Shaping a nanobody against a Paenibacillus tyrosine recombinase domain

An arginine on one helix of the target stands out at this site, because its long stem can be packed against while its tip and backbone can form hydrogen bonds. The target is a tyrosine recombinase domain-containing protein from Paenibacillus, possibly just one domain of it, and the binder is a 125-residue nanobody. However plausible they seem, all structures and binding effects here are predictions, not measurements.

Target sequence: MSRITKDELVLFISDLEKYEDIALLLCTFLGITREELSTLTVNSVLKDDLFLYDRDKTRVFNYNDTSEHQLLRSLLARMNEEEIRNISRNMDERFVRLGELINMKNMTFDYIRASGKEAGTF

Starting nanobody: QVQLVESGGGSVQAGGSLRLSCAASGQTNRIHTMGWFRQAPGKEREGVAALKVLFLIAYYADSVKGRFTVSLDNAKNTVYLQMNSLKPEDTALYYCAAKLYNRRGYLPPGAYDYWGQGTQVTVSA

Predicted complex (target, then binder):
């Protein structure tokens, strides 16, 4: 099964209405985990970094110069607290609905994360 | 609330160039798409170009492809329309517009929430 490429993902998310959905897909493609997504708040979002929490552990996601990192940086800076908390809300249902827009039956968190890994984003 | 102010209009000879500017102010961080529109006397307003500002993806009407280029200066919240190889049929009142959410369509005027007052472009034969 072909993976979605970076260019295909970016074109797809550029047509989505909600910043939460754009952020969900983009974060997942960049290797951010379910647990890290579930704990995002506006306090996680810094100018040059994103602070991620996985249970007890913290890591710093440093934005590099790639277009997809700069896109995420710009996107999160535009989102309010409610939108950031909503990134992970009902994510599995939302992956199904988003996949339907591009006729993809099995678009899942794991599919998008694997596609990002194959594209070399993490 | 978003305010949009166009500038840079004027008169040129056919074959000439102009650059229009659209300065956005107010709650600009929610703008998804900036568009350029034009209206000649007796005609309906038509879409000329659009830019998805976060993604830097541009769309153009067929009549201006290859001649017009839209760009963004994000630090100034300003979108530009570079118009080259101008023709008399480009004569119109040019409007800047913005939409906050991605509704379908980039060139239909009905998709846009905020509008500028317009700047006149006149191209002489």
């Amino acid at each position: 099964m072909s993976r979605i490429t970076k260019d295909e993902l970016v074109l797809f998310i550029s047509d989505l209405e909600k910043y939460e959905d754009i952020a969900l897909l983009l974060c997942t493609f960049l290797g951010i985990t379910r647990e890290e997504l579930s704990t995002l708040t506006v306090n996680s979002v810094l100018k040059d970094d994103l602070f991620l929490y996985d249970r007890d552990k913290t890591r710093v996601f440093n934005y590099n110069d790639t277009s997809e990192h700069q896109l995420l940086r710009s996107l999160l800076a535009r989102m309010n607290e409610e939108e950031i908390r909503n990134i992970s809300r009902n994510m599995d249902e939302r992956f199904v609905r988003l996949g339907e827009l591009i006729n993809m039956k099995n678009m899942t968190f794991d599919y998008i994360r694997a596609s990002g890994k194959e594209a070399g984003t993490f | 609330q978003v305010q949009l102010v166009e500038s840079g209009g004027g008169s040129v000879q056919a074959g000439g160039s102009l650059r229009l500017s659209c300065a956005a102010s107010g709650q600009t961080n929610r703008i998804h798409t900036m568009g350029w529109f034009r209206q000649a006397p007796g005609k309906e307003r038509e879409g000329v170009a659009a830019l998805k500002v976060l993604f830097l993806i541009a769309y153009y009407a067929d009549s201006v492809k290859g001649r017009f280029t839209v760009s963004l200066d994000n630090a100034k919240n300003t979108v530009y329309l570079q118009m080259n190889s101008l023709k008399p049929e480009d004569t119109a009142l040019y409007y800047c517009a913005a939409k906050l959410y991605n509704r379908r369509g980039y060139l239909p005027p009905g998709a846009y929430d905020y509008w500028g007052q317009g700047t006149q472009v006149t191209v002489s034969a």

Numbering runs sequentially along each chain, without an antibody scheme. The arginine is the target's Arg78. Near it lie the target's hydrophobic Ile13, Ile22, Leu71 and Leu75, its aromatic Tyr19, and a polar stretch from Ser14 to Lys18. The nanobody meets this surface with all three binding loops, CDR1, CDR2 and CDR3. Every swap is made in the nanobody, and each design is built on and compared with the current lead, initially the starting sequence.

Design 1 makes two CDR2 swaps, Phe55Val and Tyr59Gln. Phe55 rests against the target's Ile13, Ser14, Ile22 and Leu71, while Tyr59 only grazes its Asp15. The pair is predicted to be a large loss for binding, and no reliable bound structure emerges. Valine is probably too short to cover the hydrophobic patch that the ring spans, although Tyr59Gln may share the blame.

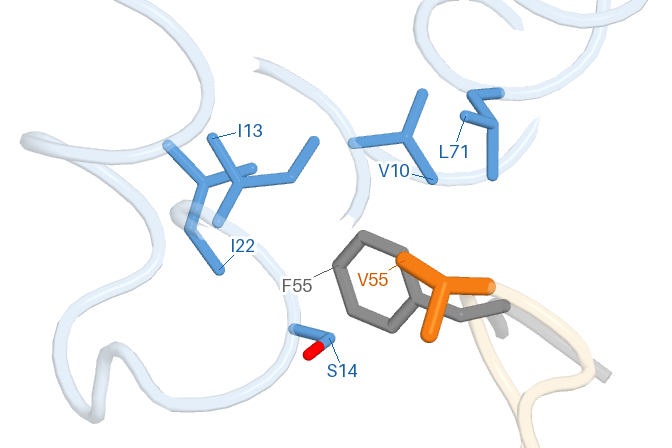
Phe55Val beside the target's Val10, Ile13, Ser14, Ile22 and Leu71, with the old side chain gray, the new one orange and target residues blue. Each close-up shows one of several predicted models, with close polar atoms joined by dashes; a bond that most other predictions lack is treated as absent in the text.

Design 2 tries His32Phe in CDR1, where the histidine hydrogen-bonds to the backbone of the target's Ser14. Against the current lead, predicted binding is about equivalent, and the swap is not kept. Phe32 packs against the target's Tyr19 and Ile22, and the binder's Asn102 gains a hydrogen bond to the target's Leu16 backbone. These gains seem only to offset the histidine's lost bond.

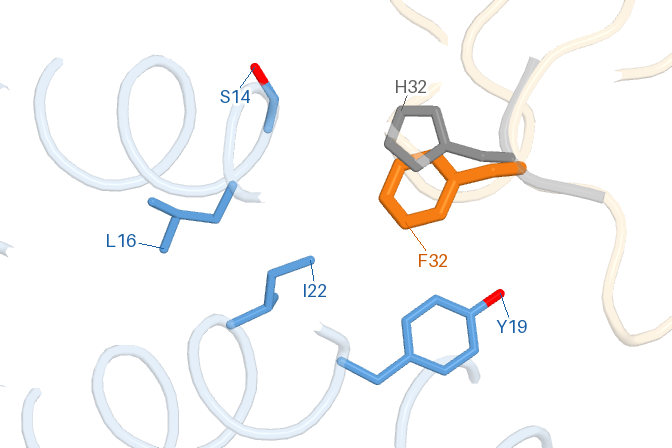
His32Phe with the target's Ser14, Leu16, Tyr19 and Ile22.

Design 3 combines His32Trp, Val53Thr and Arg104Gly. His32 has its bond to the target's Ser14, Val53 in CDR2 brushes the target's Arg78, and Arg104 in CDR3 has no lasting contact. Modelled binding goes up, and this becomes the current lead. Trp32 packs against the target's Tyr19 and Ile22 and also hydrogen-bonds to Tyr19, while Thr53 hydrogen-bonds to the target's Arg78. Gly104 makes no steady contact. The binder's Asn102 gains the Leu16 backbone bond but stops packing on the target's Asp15, and its Lys52 loses a bond and packing with the target's Ser14. Tryptophan offers a broad ring with a hydrogen-bond donor, and threonine adds a hydroxyl to a valine-like shape. Either could help, but the credit belongs to the three swaps together.

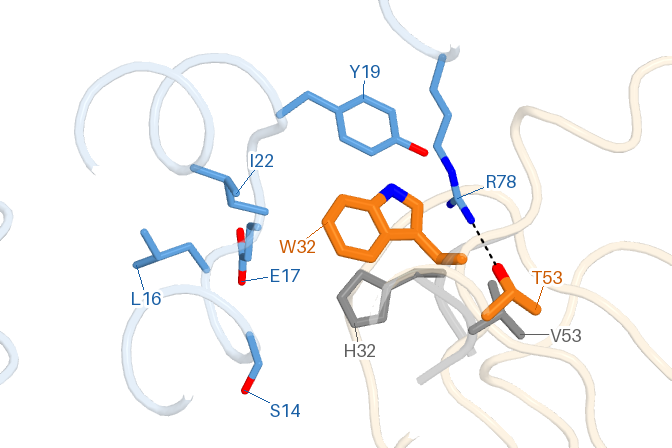
His32Trp and Val53Thr among the target's Ser14, Leu16, Glu17, Tyr19, Ile22 and Arg78.

Design 4 introduces Phe55Lys and Asn102Tyr. Phe55 covers the hydrophobic patch, and Asn102 in CDR3 bonds to the target's Leu16 backbone. Bearing these swaps, the nanobody is expected to bind far less strongly, and it cannot be placed on the target with confidence. Lysine would bring a charge among nonpolar side chains, and tyrosine may be too bulky to approach the backbone as asparagine does.

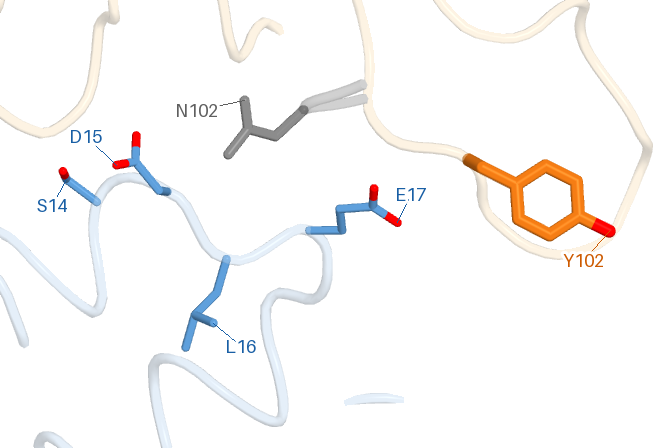
Asn102Tyr, laid onto the earlier design's pose, near the target's Ser14, Asp15, Leu16 and Glu17.

Design 5 carries Ala111Lys, at a CDR3 position with no regular target contact. The variant is predicted to be neither clearly stronger nor weaker, so the current lead stands. Lys111 also fails to engage the target, which probably explains why the added charge matters little. A hydrogen bond appears between the binder's Tyr106 and the target's Asp15, without evident benefit.

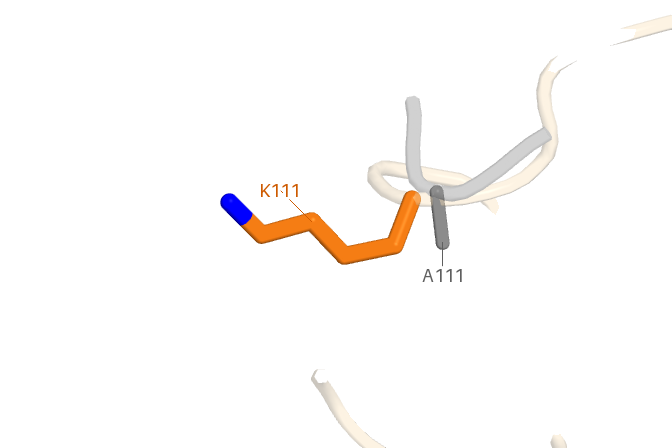
Ala111Lys, with no target residue near enough to draw.

Design 6 makes Trp32Asn, Thr53Val and Lys99Ile. Trp32 engages the target's Tyr19 and Ile22, Thr53 bonds to its Arg78, and Lys99 in CDR3 has no steady contact. The set is a predicted loss for binding. Asn32 holds onto nothing, Val53 merely skims Arg78, and Ile99 stays unengaged. The binder's Leu54 also stops packing on Arg78, though its Lys52 regains packing on the target's Ser14. Removing the ring and the hydroxyl together is the likely cause.

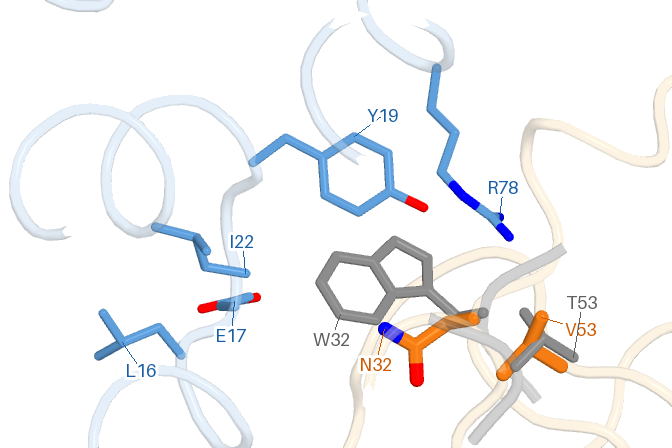
Trp32Asn and Thr53Val with the target's Leu16, Glu17, Tyr19, Ile22 and Arg78.

Design 7 brings together Arg30Met, Thr53Val and Arg103Tyr. Arg30 in CDR1 lies against the target's Tyr19, hydrogen-bonds to its Arg78 backbone and forms a salt bridge with its Glu83. Thr53 bonds to Arg78, and Arg103 in CDR3 has no stable contact in this lead. Compared with the current lead, computed binding is much weaker. Neither Met30 nor Tyr103 engages the target, Val53 hardly reaches Arg78, and the binder's Ile31 loses its backbone bond to Arg78. Methionine is long like arginine but lacks the charged, hydrogen-bonding tip. The loss of the salt bridge and three bonds to Arg78 plausibly accounts for the drop.

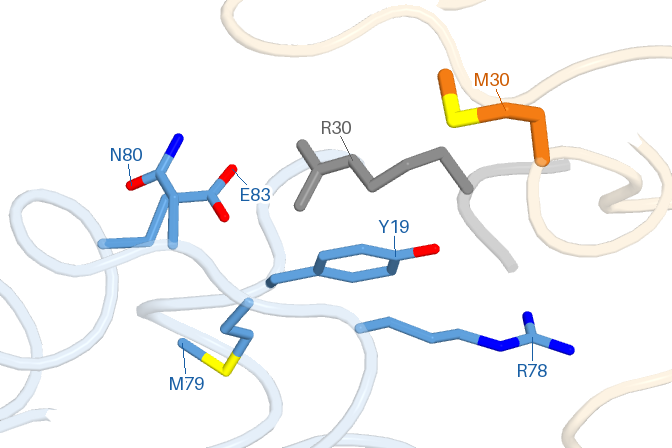
Arg30Met beside the target's Tyr19, Arg78, Met79, Asn80 and Glu83.

Design 8 tests Thr33Ile in CDR1, where the threonine has no sustained contact with the target. Predicted binding rises, and the design becomes the current lead. Ile33 has no such contact either, so the interface does not explain the gain. The more hydrophobic side chain might steady the loop that carries Trp32, but that is conjecture.

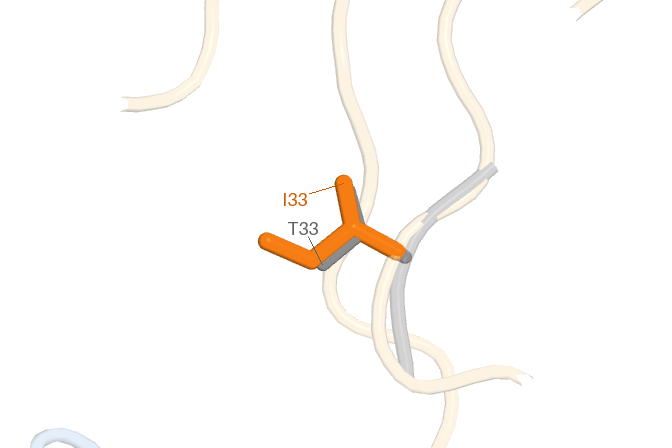
Thr33Ile, with no target residue within drawing range.

Design 9 pairs Asn29Met with Leu54Ile. Asn29 in CDR1 lightly touches the target's Ala77 and Arg78, while Leu54 in CDR2 nestles against its Leu71, Ser74, Leu75 and Arg78. With these swaps, the nanobody is predicted to bind much less strongly. Met29 packs on Arg78, but Ile54 now meets only the target's Tyr19 and Arg78, and the binder's Trp32 loses its hydrogen bond to Tyr19. Isoleucine branches closer to the backbone than leucine and may fit this helix face poorly, though the two swaps cannot be separated here.

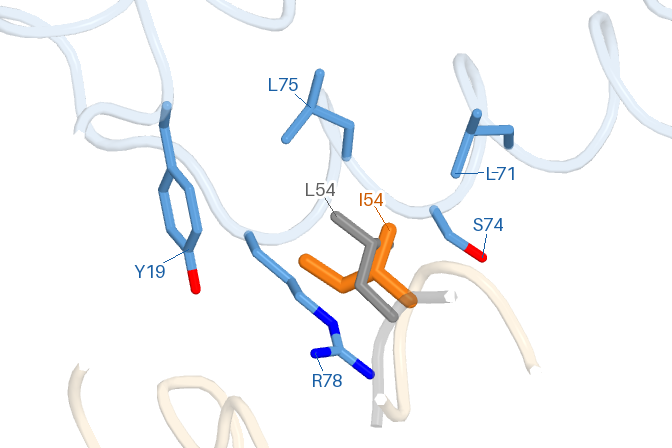
Leu54Ile with the target's Tyr19, Leu71, Ser74, Leu75 and Arg78.

Design 10 makes Leu56Gly in CDR2 and Tyr101Ser in CDR3. Tyr101 packed on the target's Glu17 at the start, but in the current lead neither residue has a steady contact. The variant is predicted to be the stronger binder and takes over as lead. Neither new residue engages the target, so contacts again offer no explanation. Smaller side chains may let the neighboring contact residues settle better.

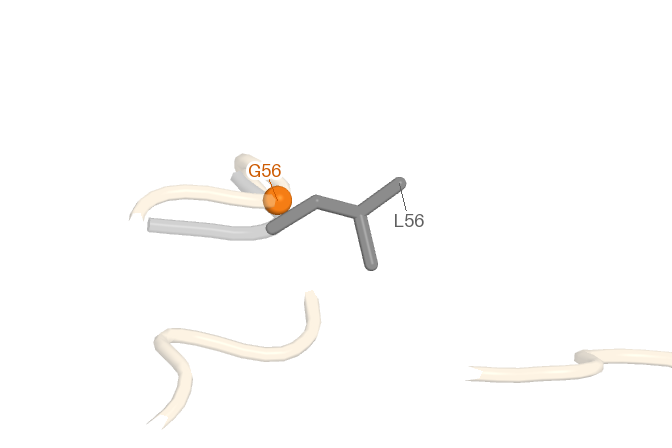
Leu56Gly, with no target residue close enough to show.

Design 11 combines Arg30Leu and Phe55Leu. Arg30 engages the target's Tyr19, Arg78 and Glu83, and Phe55 its Ile13, Ser14, Ile22 and Leu71. The result is a large predicted loss for binding. Leu30 has no steady partner, Leu55 keeps all but Ile22, and the binder's Ile31 loses its bond to Arg78. The binder's Leu54 picks up the target's Ile22, its Thr53 backbone bonds to Arg78, and its Asn102 packs on the target's Glu17. These adjustments apparently cannot make up for the missing arginine and ring.

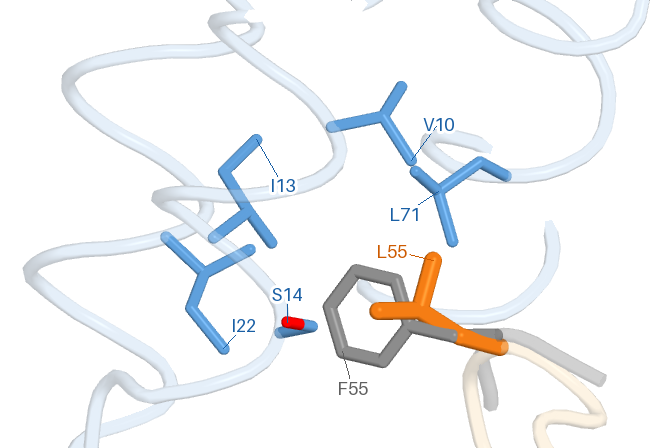
Phe55Leu beside the target's Val10, Ile13, Ser14, Ile22 and Leu71.

Design 12 has the single swap Leu54Pro, replacing the leucine that sits against the target's Leu71, Ser74, Leu75 and Arg78. Next to the current lead, it is predicted to be far weaker, with no dependable docked structure. Proline lacks leucine's reach and restricts the backbone, so it may both vacate this patch and displace the binder's neighboring Thr53 and Phe55.

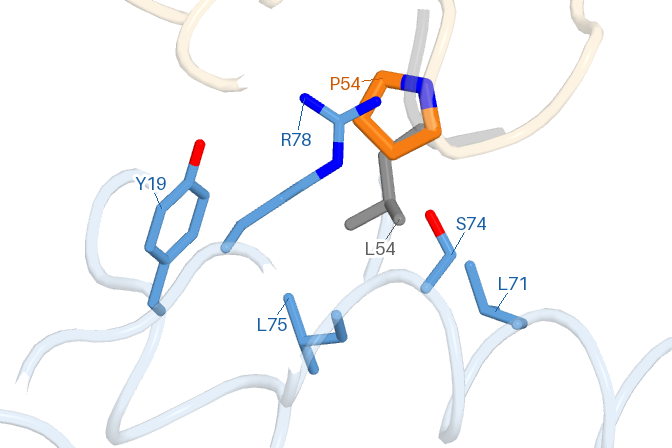
Leu54Pro with the target's Tyr19, Leu71, Ser74, Leu75 and Arg78.

Design 13 makes two CDR3 swaps, Ser101Arg and Tyr106His. Ser101 has no regular contact, and Tyr106 just reaches the target's Asp15. Modelled binding goes down. Neither Arg101 nor His106 engages the target, despite the acidic residues along this edge. So small a change in contacts leaves the loss largely unexplained.

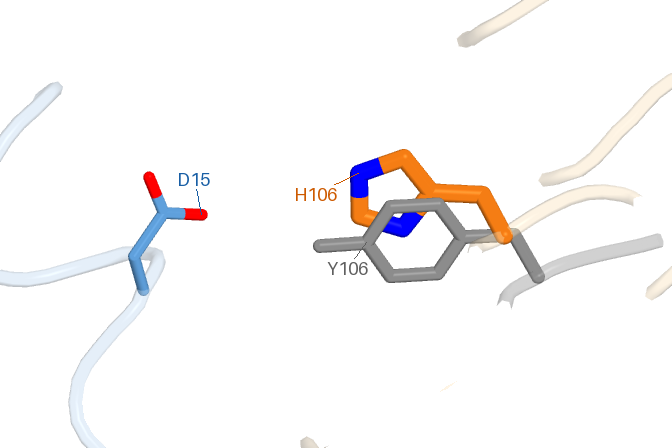
Tyr106His near the target's Asp15.

Design 14 alters CDR2 with Thr53Ser, Phe55Leu and Ile57Leu. Thr53 bonds to the target's Arg78, Phe55 covers the hydrophobic patch, and Ile57 grazes the target's Ser14. So changed, the nanobody is expected to bind far more weakly, and its placement becomes uncertain. Each swap looks conservative, but together they remove a ring and two side chains that branch next to the backbone, which may cost the loop both contact area and shape.

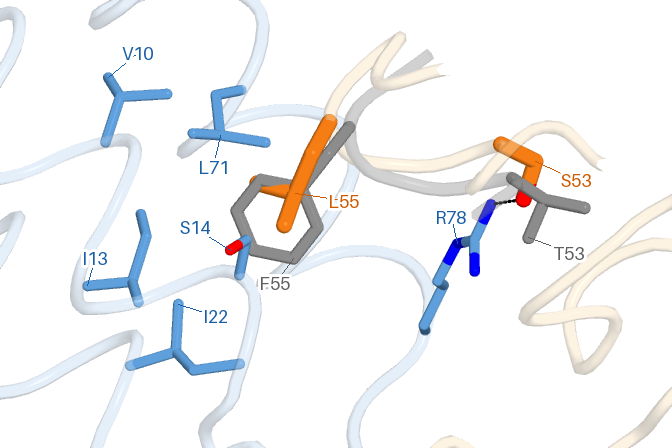
Phe55Leu and Thr53Ser among the target's Val10, Ile13, Ser14, Ile22, Leu71 and Arg78.

Design 15 introduces Arg30Trp, Trp32Phe and Arg103Phe. Arg30 holds the target's Tyr19, Arg78 and Glu83. In the current lead, Trp32 packs along the target's Glu17, Lys18, Tyr19 and Ile22, and Arg103 packs against Glu17 and forms a salt bridge with it. This variant is predicted to be much the weaker binder, and no trustworthy complex is obtained. Aromatic rings cannot replace two salt bridges, which may matter more than the smaller ring at position 32, since Phe32 was tolerated in design 2.

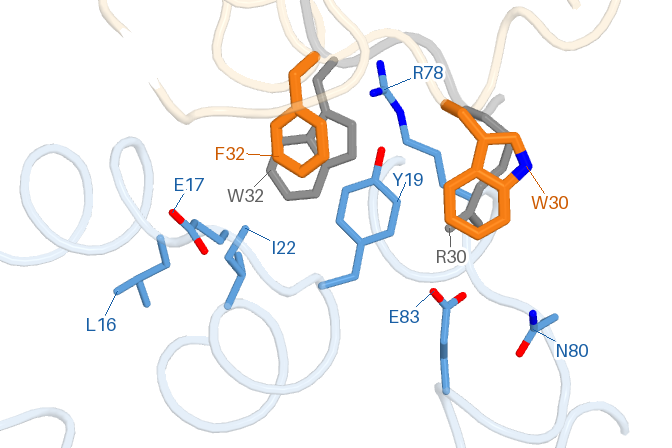
Trp32Phe and Arg30Trp with the target's Leu16, Glu17, Tyr19, Ile22, Arg78, Asn80 and Glu83.

Design 16 makes Leu54Ile alone, at the leucine lying against the target's Leu71, Ser74, Leu75 and Arg78. The swap is a predicted loss for binding. As in design 9, Ile54 packs on the target's Tyr19 and Arg78 and gives up the other three partners, and a hydrogen bond gained between the binder's Tyr106 and the target's Asp15 does not compensate. Leucine and isoleucine have the same composition, so shape is the likely difference.

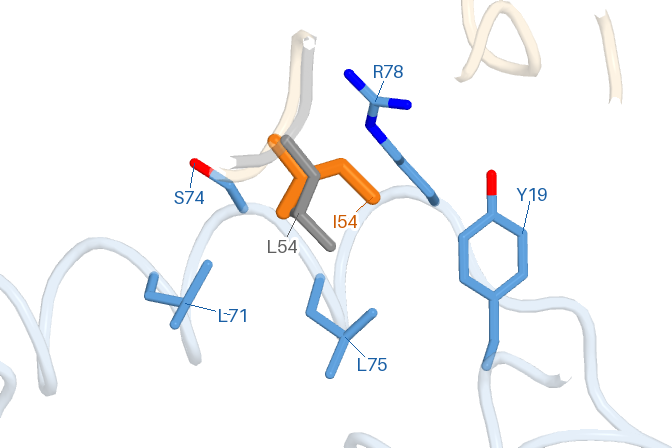
Leu54Ile beside the target's Tyr19, Leu71, Ser74, Leu75 and Arg78.

The best overall is design 10, which carries His32Trp, Thr33Ile, Val53Thr, Leu56Gly, Tyr101Ser and Arg104Gly. It is predicted to bind far better than the starting nanobody, with a confidently modelled interface.

Final nanobody: QVQLVESGGGSVQAGGSLRLSCAASGQTNRIWIMGWFRQAPGKEREGVAALKTLFGIAYYADSVKGRFTVSLDNAKNTVYLQMNSLKPEDTALYYCAAKLSNRGGYLPPGAYDYWGQGTQVTVSA

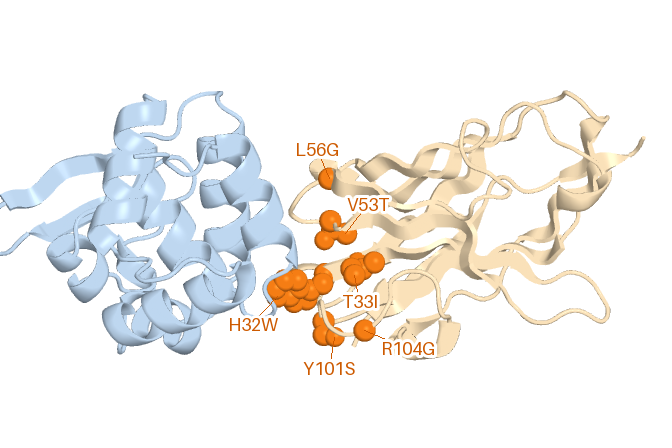
The whole final complex, with the target pale blue, the nanobody pale orange and the side chains that differ from the start as orange spheres.

The predictions favor a hydrophobic center in CDR2, with leucine at position 54 against the target's Leu71, Ser74, Leu75 and Arg78, and phenylalanine at 55 against its Ile13, Ser14, Ile22 and Leu71. Beside these, they favor tryptophan at 32 over the target's Tyr19 and Ile22, and hydrogen bonds to the target's Arg78 from the binder's Arg30, Thr53 and Ile31 backbone. Around the rim, the binder's Arg30, Lys52 and Arg103 pair with the target's Glu83, Asp15 and Glu17 respectively, while its Asn102 bonds to the target's Ser14 and Leu16 backbone. Away from the contacts, the predictions prefer Ile33 and the combination of Gly56 and Ser101, for reasons that remain unclear.

The predictions argue against isoleucine or proline at 54, a smaller or charged residue at 55, an uncharged residue at 30 and a small polar one at 32. Of these warnings, only the one for position 54 rests on single swaps, while the others are inferred from designs with several changes.